# Designing a minibinder for a Bacteroidota sterol-binding protein

Target, a sterol-binding protein from Bacteroidota: MNNEVFDQLKEKAEAAEAIGGTLKFEVGDLIVYVDGSGNSNIVSQENGEADCTITTTAEVLMDLKNGDLNPMMAVMGGKIKIGGDMGLAMKVQTLLG

Starting binder: SEEFERAIRAFLERAIENGERLISELIVAGNLYEFLNEDDHNHHHRRRHRRLVRLIYRILRRIARRRGGRLSPRKRRLLAFLIRFFRRRLAAQ

Predicted structure:
């Protein structure tokens, strides 16, 4: 995931309602850390523990963007993994919606 | 196509029965897709995606009609959440 995608995600997440916990996206070596435990979401590239971790790869994101992979096939193929608090994972719709 | 639909149904039934992780993965995947394609004007990809969303919505409603009364309250809430999620995406079209 390049700096442009990080900046776009940061802008959206920081404008969104605080998610009530910490959520980390791992995209290969890239970390996007969302600290929503306070009154707002604070986005960084800090690699620390989080209440919820979502793991995927740059290739999967590229395939989703290019239309070579649809969301249903991504999940059925095990290409997106979630660990920790599932309630925070569902907050992705708040962050990116 | 018919085999694809059966695979989707089997997956969605498993997701509802086995709890939040599979449902969360689908919610995350769907939102990532929309985020990555927010400014995309590729009409082929958008039409295929819309058809898929409609198919998933139809399958979820059928599950609710056929199995809704036999699901635990927690599973019924998860199913209702999924139905609302995909209905909202169809309405945005």
């Amino acid at each position: 995931m390049n700096n442009e995608v990080f900046d776009q995600l940061k802008e959206k997440a920081e404008a969104a309602e605080a998610i009530g916990g910490t959520l980390k996206f791992e995209v290969g070596d890239l970390i996007v850390y969302v600290d929503g435990s306070g009154n707002s979401n604070i986005v960084s590239q800090e690699n620390g523990e989080a209440d919820c971790t979502i793991t995927t790869t740059a290739e999967v994101l590229m395939d989703l963007k290019n239309g070579d992979l649809n969301p249903m096939m991504a999940v059925m193929g095990g290409k997106i993994k979630i660990g920790g608090d599932m309630g925070l994972a569902m907050k992705v719709q708040t962050l990116l919606g | 196509s018919e085999e694809f639909e059966r695979a989707i149904r089997a997956f969605l039934e498993r997701a509802i029965e086995n709890g939040e992780r599979l449902i969360s993965e689908l919610i995350v995947a769907g939102n990532l897709y929309e985020f990555l394609n927010e400014d995309d004007h590729n009409h082929h990809h958008r039409r295929r995606h819309r058809r898929l969303v409609r198919l998933i919505y139809r399958i979820l409603r059928r599950i609710a009609r056929r199995r809704g009364g036999r699901l635990s309250p927690r599973k019924r809430r998860l199913l209702a959440f999924l139905i609302r999620f995909f209905r909202r995406r169809l309405a945005a079209q």

Every structure and binding outcome described here is computed, not measured.

## Helix 1 and the surface around target Pro71

Trial 1 combines F4H and R48L in the starting design, our first template. Binder Phe4, in helix 1, rests on target Met73, while Arg48, in helix 3, hydrogen-bonds to the backbone of target Gly67. Predicted binding is essentially unchanged, and the template stays. His4 only grazes Met73 and Leu48 finds no stable partner, so both original contacts seem dispensable.

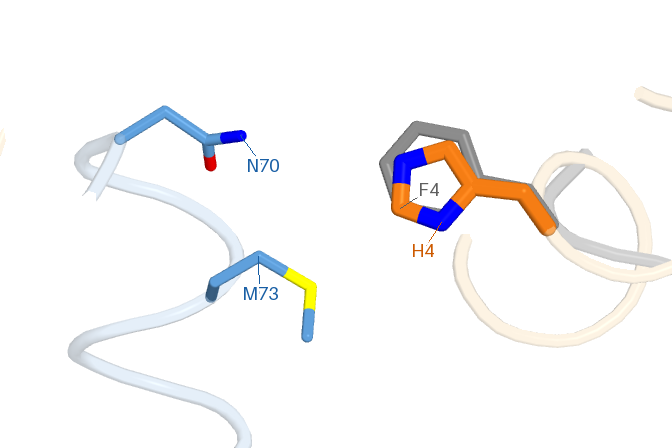
F4H near target Asn70 and Met73, with the old side chain gray, the new one orange and target residues blue. Dashes in these pictures mark polar contacts in a single prediction; the description keeps to bonds found in a majority of the models.

Trial 2 makes I8L in helix 1, where isoleucine lies against target Met72. The variant scores below the template. Leu8 still reaches Met72, and helix 2 even gains contacts, so the contacts leave the decline unexplained.

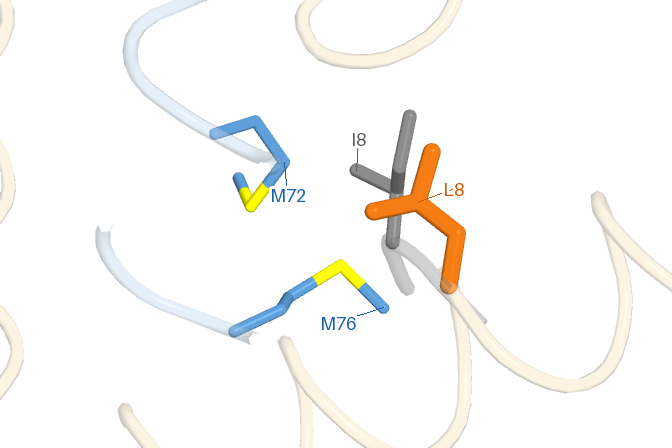
I8L beside target Met72 and Met76.

Trial 3 tests Y33Q in helix 2, where tyrosine covers target Leu64 and Pro71. The substitution is predicted to destabilize the complex greatly. Gln33 touches both residues and hydrogen-bonds to the Leu64 backbone, but binder Ile8, Arg21 and Leu36 each lose a contact. A flexible amide is probably a poor replacement for a ring on this nonpolar surface.

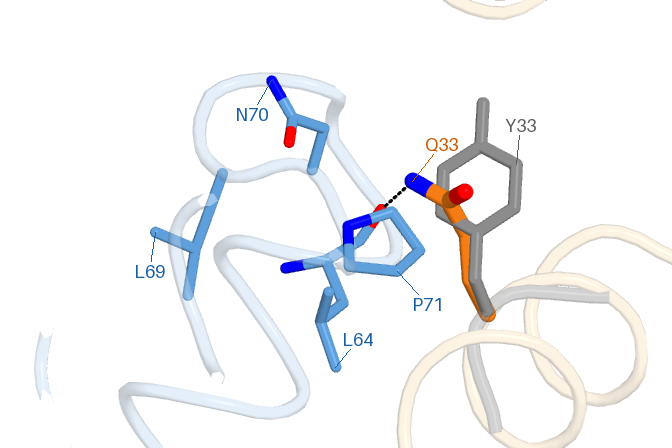
Y33Q with target Leu64, Leu69, Asn70 and Pro71.

Trial 4, Y33F, removes only the hydroxyl from that ring over Leu64 and Pro71. It scores level with the template and is not adopted. Phe33 keeps Pro71 but leaves Leu64, suggesting that the ring matters more than the hydroxyl.

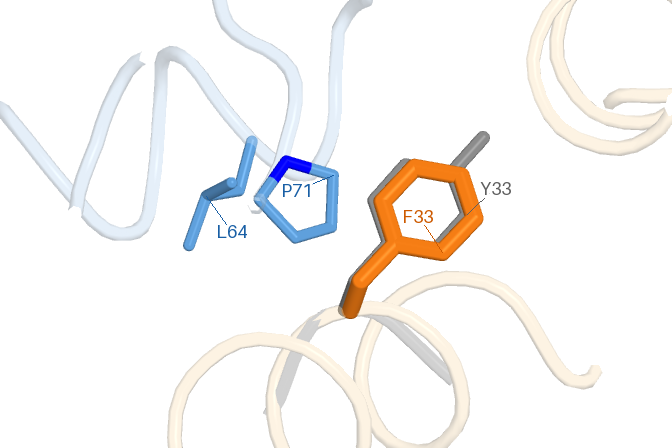
Y33F beside target Leu64 and Pro71.

Trial 5 introduces L12R in helix 1, where leucine contacts target Met72. Predicted binding is much weaker. Arg12 has no lasting partner, and binder Ile8, Phe11 and Val28 lose their contacts with target Met72, Val75 and Ile82, respectively. A charge likely disturbs this hydrophobic cluster.

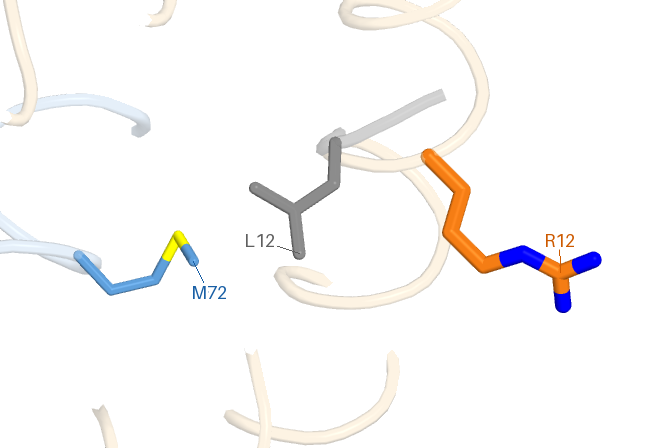
L12R near target Met72.

## Helix 2 and its flanking contacts

Trial 6 pairs E25T with L52A. Binder Glu25, in helix 2, lies on target Val75 and Ile82, and Leu52, in helix 3, meets Asn70. The modelled interface holds steady, and the template stays. Thr25 contacts Val75 and Ile80, while Ala52 scarcely reaches Asn70. Apparently neither long side chain is essential.

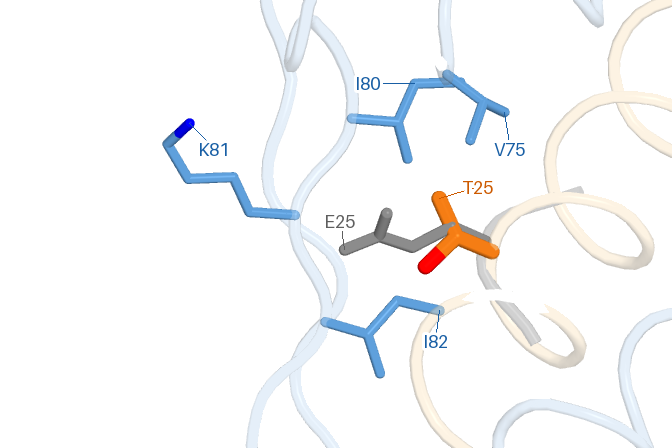
E25T with target Val75, Ile80, Lys81 and Ile82.

Trial 7 combines E20M and Y33P in helix 2. Glu20 lies along target Met86 and Met90, and Tyr33 covers Leu64 and Pro71. The variant scores far below the template, with no reliable binding arrangement. Proline removes the aromatic ring and a helical backbone hydrogen bond, making it the likelier culprit, although the pair cannot be separated.

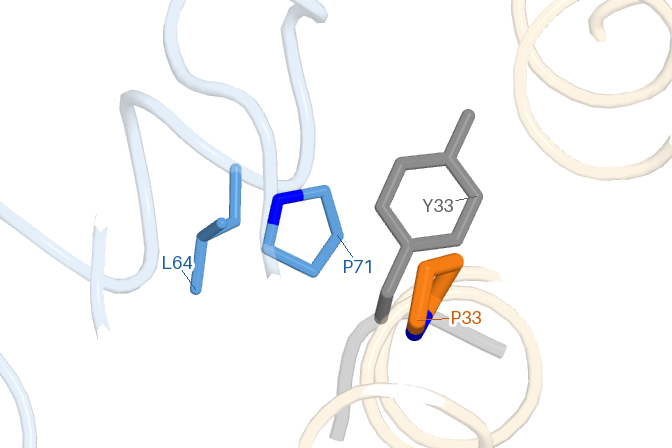
Y33P beside target Leu64 and Pro71.

Trial 8 makes S24D in helix 2, where serine sits at the fringe of target Ile82, Met86, Ala89 and Met90. This is predicted to diminish binding. Asp24 reaches Met86, but binder Glu20 loses Met86, Val28 loses Ala89, and Leu36 loses its backbone hydrogen bond to Lys65. A carboxylate is probably costly in such nonpolar surroundings.

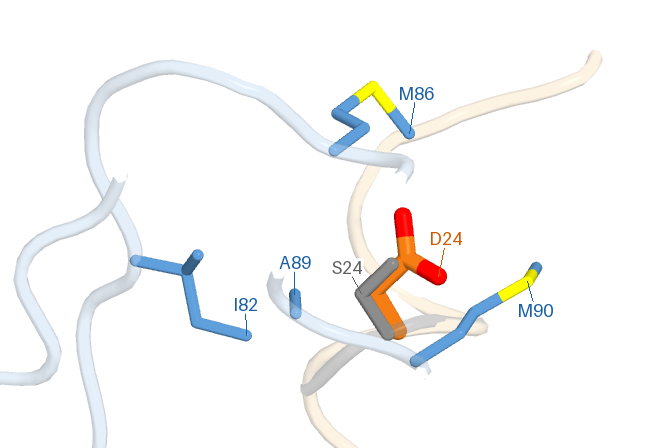
S24D facing target Ile82, Met86, Ala89 and Met90.

Trial 9 returns to Phe4, which rests on target Met73, with F4E. Predicted binding stays about the same, and the template is retained. Glu4 makes no consistent contact, again suggesting that this position contributes little.

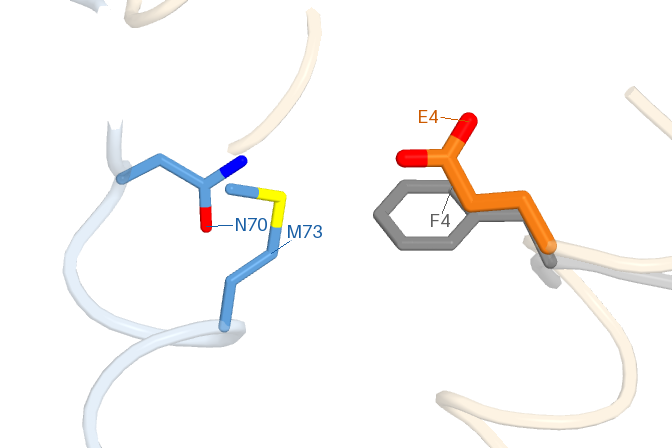
F4E near target Asn70 and Met73.

Trial 10, Y33L, puts an aliphatic side chain in place of the ring over target Leu64 and Pro71. The modelled interface deteriorates sharply. Leu33 touches both, yet binder Val28 loses Ile82 and Asn37 loses its hydrogen bond to the Leu64 backbone. Hydrophobicity alone seems insufficient: of the replacements tried here, only the flat aromatic phenylalanine is tolerated.

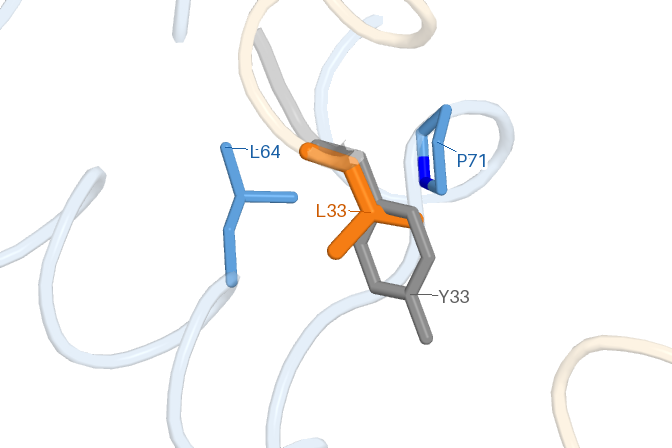
Y33L beside target Leu64 and Pro71.

Trial 11 joins S24N and L32Y in helix 2. Ser24 lightly brushes the target's Met86 patch, and Leu32 just reaches Leu61, Ile80 and Leu96. Predicted binding is far weaker, and the binder has no dependable placement. Both side chains become larger and may crowd the interface, but neither can be blamed individually.

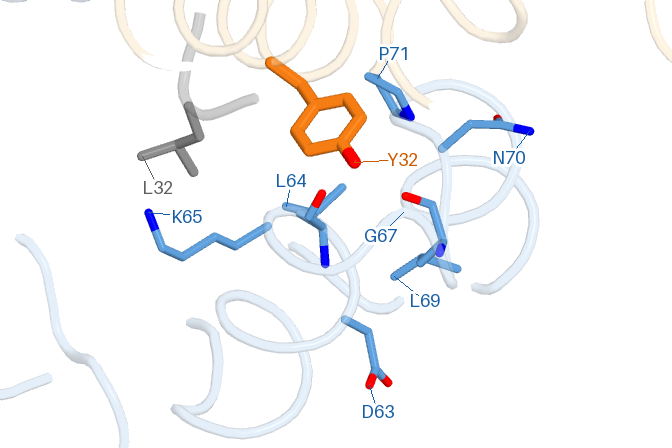
L32Y, laid onto the template's pose, with target Asp63, Leu64, Lys65, Gly67, Leu69, Asn70 and Pro71.

## The target's methionines and the ends of helix 2

Trial 12 makes L26V in helix 2, where leucine contacts target Met72. The substitution is predicted to stabilize the complex, and this variant becomes the template. Val26 keeps Met72, binder Phe4 and Ile8 gain Met76, and Leu52 gains Met72, although Ile8 leaves Met72 and His49 leaves Pro71. The shorter side chain may let neighboring helices settle more favorably.

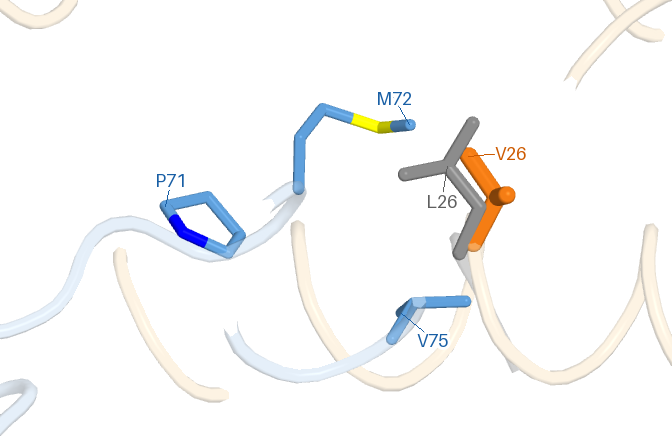
L26V with target Pro71, Met72 and Val75.

Trial 13 tests L36W near the end of helix 2. Leu36 nestles against target Leu61, Leu64 and Lys65, with a backbone hydrogen bond to Lys65. The variant scores below the template. Trp36 reaches Val5 and Leu9 and hydrogen-bonds to Gln8, but gives up Leu64 and the bond to Lys65. The salt bridge from binder Glu38 to target Lys12 also disappears. The bulky indole probably displaces interactions worth more than those it adds.

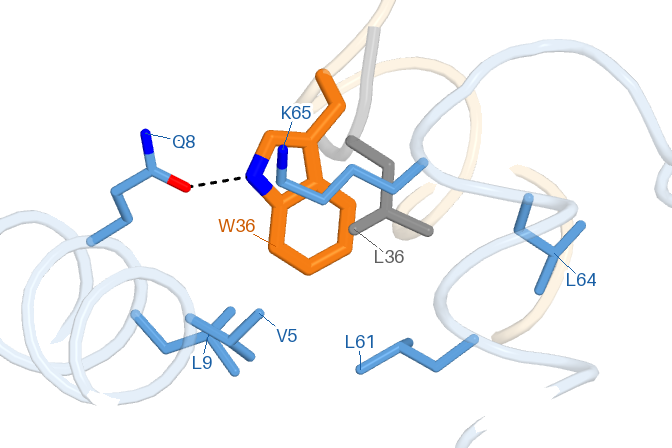
L36W among target Val5, Gln8, Leu9, Leu61, Leu64 and Lys65.

Trial 14 introduces E20F early in helix 2, where glutamate now touches target Met86. Predicted binding is weaker. Phe20 contacts both Met86 and Met90, so the contacts offer no explanation, and extra nonpolar contact is evidently no guarantee of a gain.

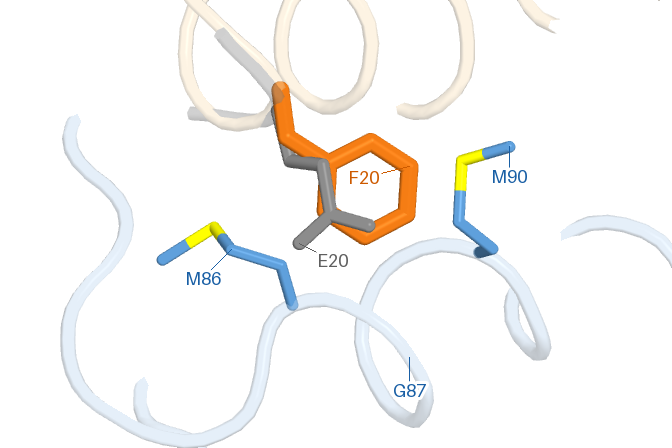
E20F near target Met86, Gly87 and Met90.

Trial 15 makes N31S in helix 2, where asparagine meets target Val92 and Gln93. The modelled interface improves, and the template now carries L26V and N31S. Ser31 touches only Val92, while binder Ser24 and Ile27 gain Met90 and Ile8 regains Met72. A smaller residue may allow the helix to sit closer.

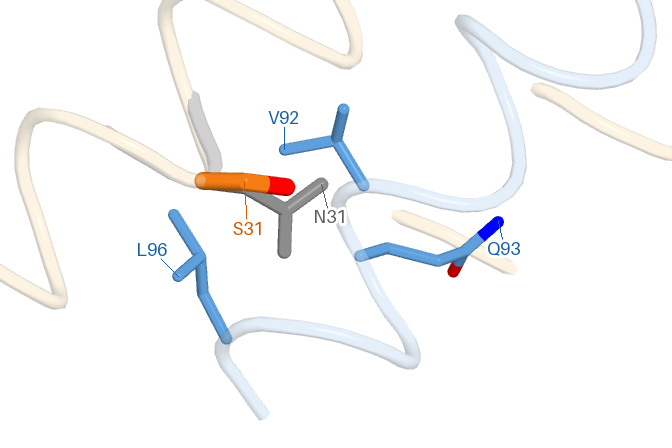
N31S with target Val92, Gln93 and Leu96.

Trial 16 combines F11M and Y33L. Binder Phe11, in helix 1, spans target Met72, Val75 and Met76, while Tyr33 covers Leu64 and Pro71. The pair is predicted to diminish binding severely. Leu33 keeps both partners, but Met11 misses Val75, binder Phe4 and Ile8 lose Met76, and Leu36 loses its hydrogen bond to Lys65. Y33L alone is very damaging in trial 10, so the effect of F11M remains unclear.

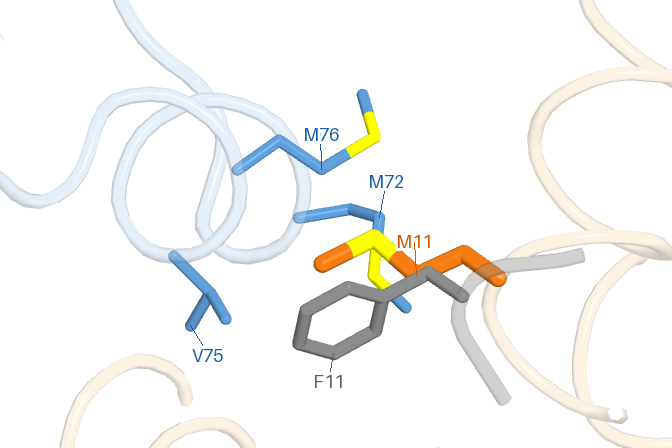
F11M beside target Met72, Val75 and Met76.

Trial 17 pairs S24A with G30F in helix 2. Ser24 contacts target Met90, and Gly30 hardly reaches Pro71. The pair is predicted to boost binding, and both substitutions enter the template. Ala24 meets Met86 and Met90, while Phe30 lies on Pro71 and Met72. Binder Val26 leaves Met72, and Arg48 recovers its hydrogen bond to Gly67. Alanine plausibly suits the nonpolar patch, phenylalanine may fill empty space, and both favor a helix more than the residues they replace. Their separate contributions are unknown.

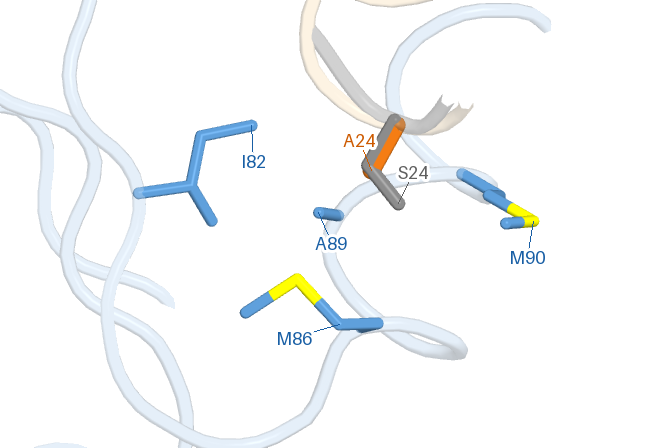
S24A facing target Ile82, Met86, Ala89 and Met90.

## What this target wants from a binder

The best design carries S24A, L26V, G30F and N31S, and it scores far above the start with a confidently modelled interface.

Final binder: SEEFERAIRAFLERAIENGERLIAEVIVAFSLYEFLNEDDHNHHHRRRHRRLVRLIYRILRRIARRRGGRLSPRKRRLLAFLIRFFRRRLAAQ

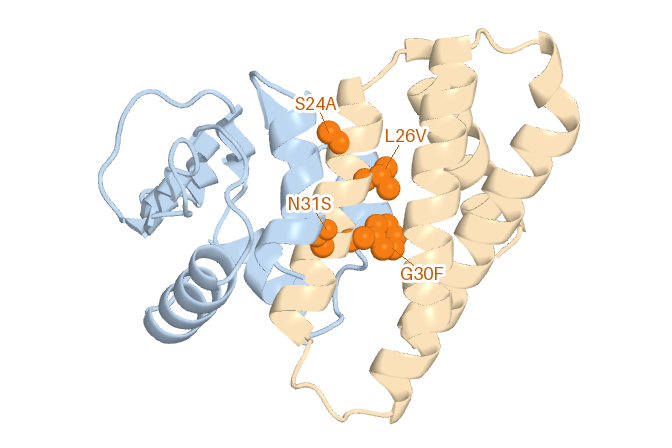
The final complex, with the target pale blue, the binder pale orange and side chains that differ from the start as orange spheres.

The predictions favor a largely hydrophobic interface centered on binder helix 2. Position 33 needs an aromatic ring over target Pro71, and Leu36 suits the site by Leu61 and Leu64 better than tryptophan does. Smaller side chains are preferred at positions 26 and 31, and Ala24 with Phe30 is favored as a pair. Val28 and Phe35 also make broad contacts, though neither is tested.

In helix 1, the predictions favor keeping Ile8 and Leu12, with Phe11 covering target Met72, Val75 and Met76. Positions 4, 25, 48 and 52 appear more forgiving.

The changes to avoid are a nonaromatic residue at position 33, arginine at 12, aspartate at 24, and large rings at 20 or 36. Predicted binding seems to depend more on how well the helices fit than on how many residues they touch.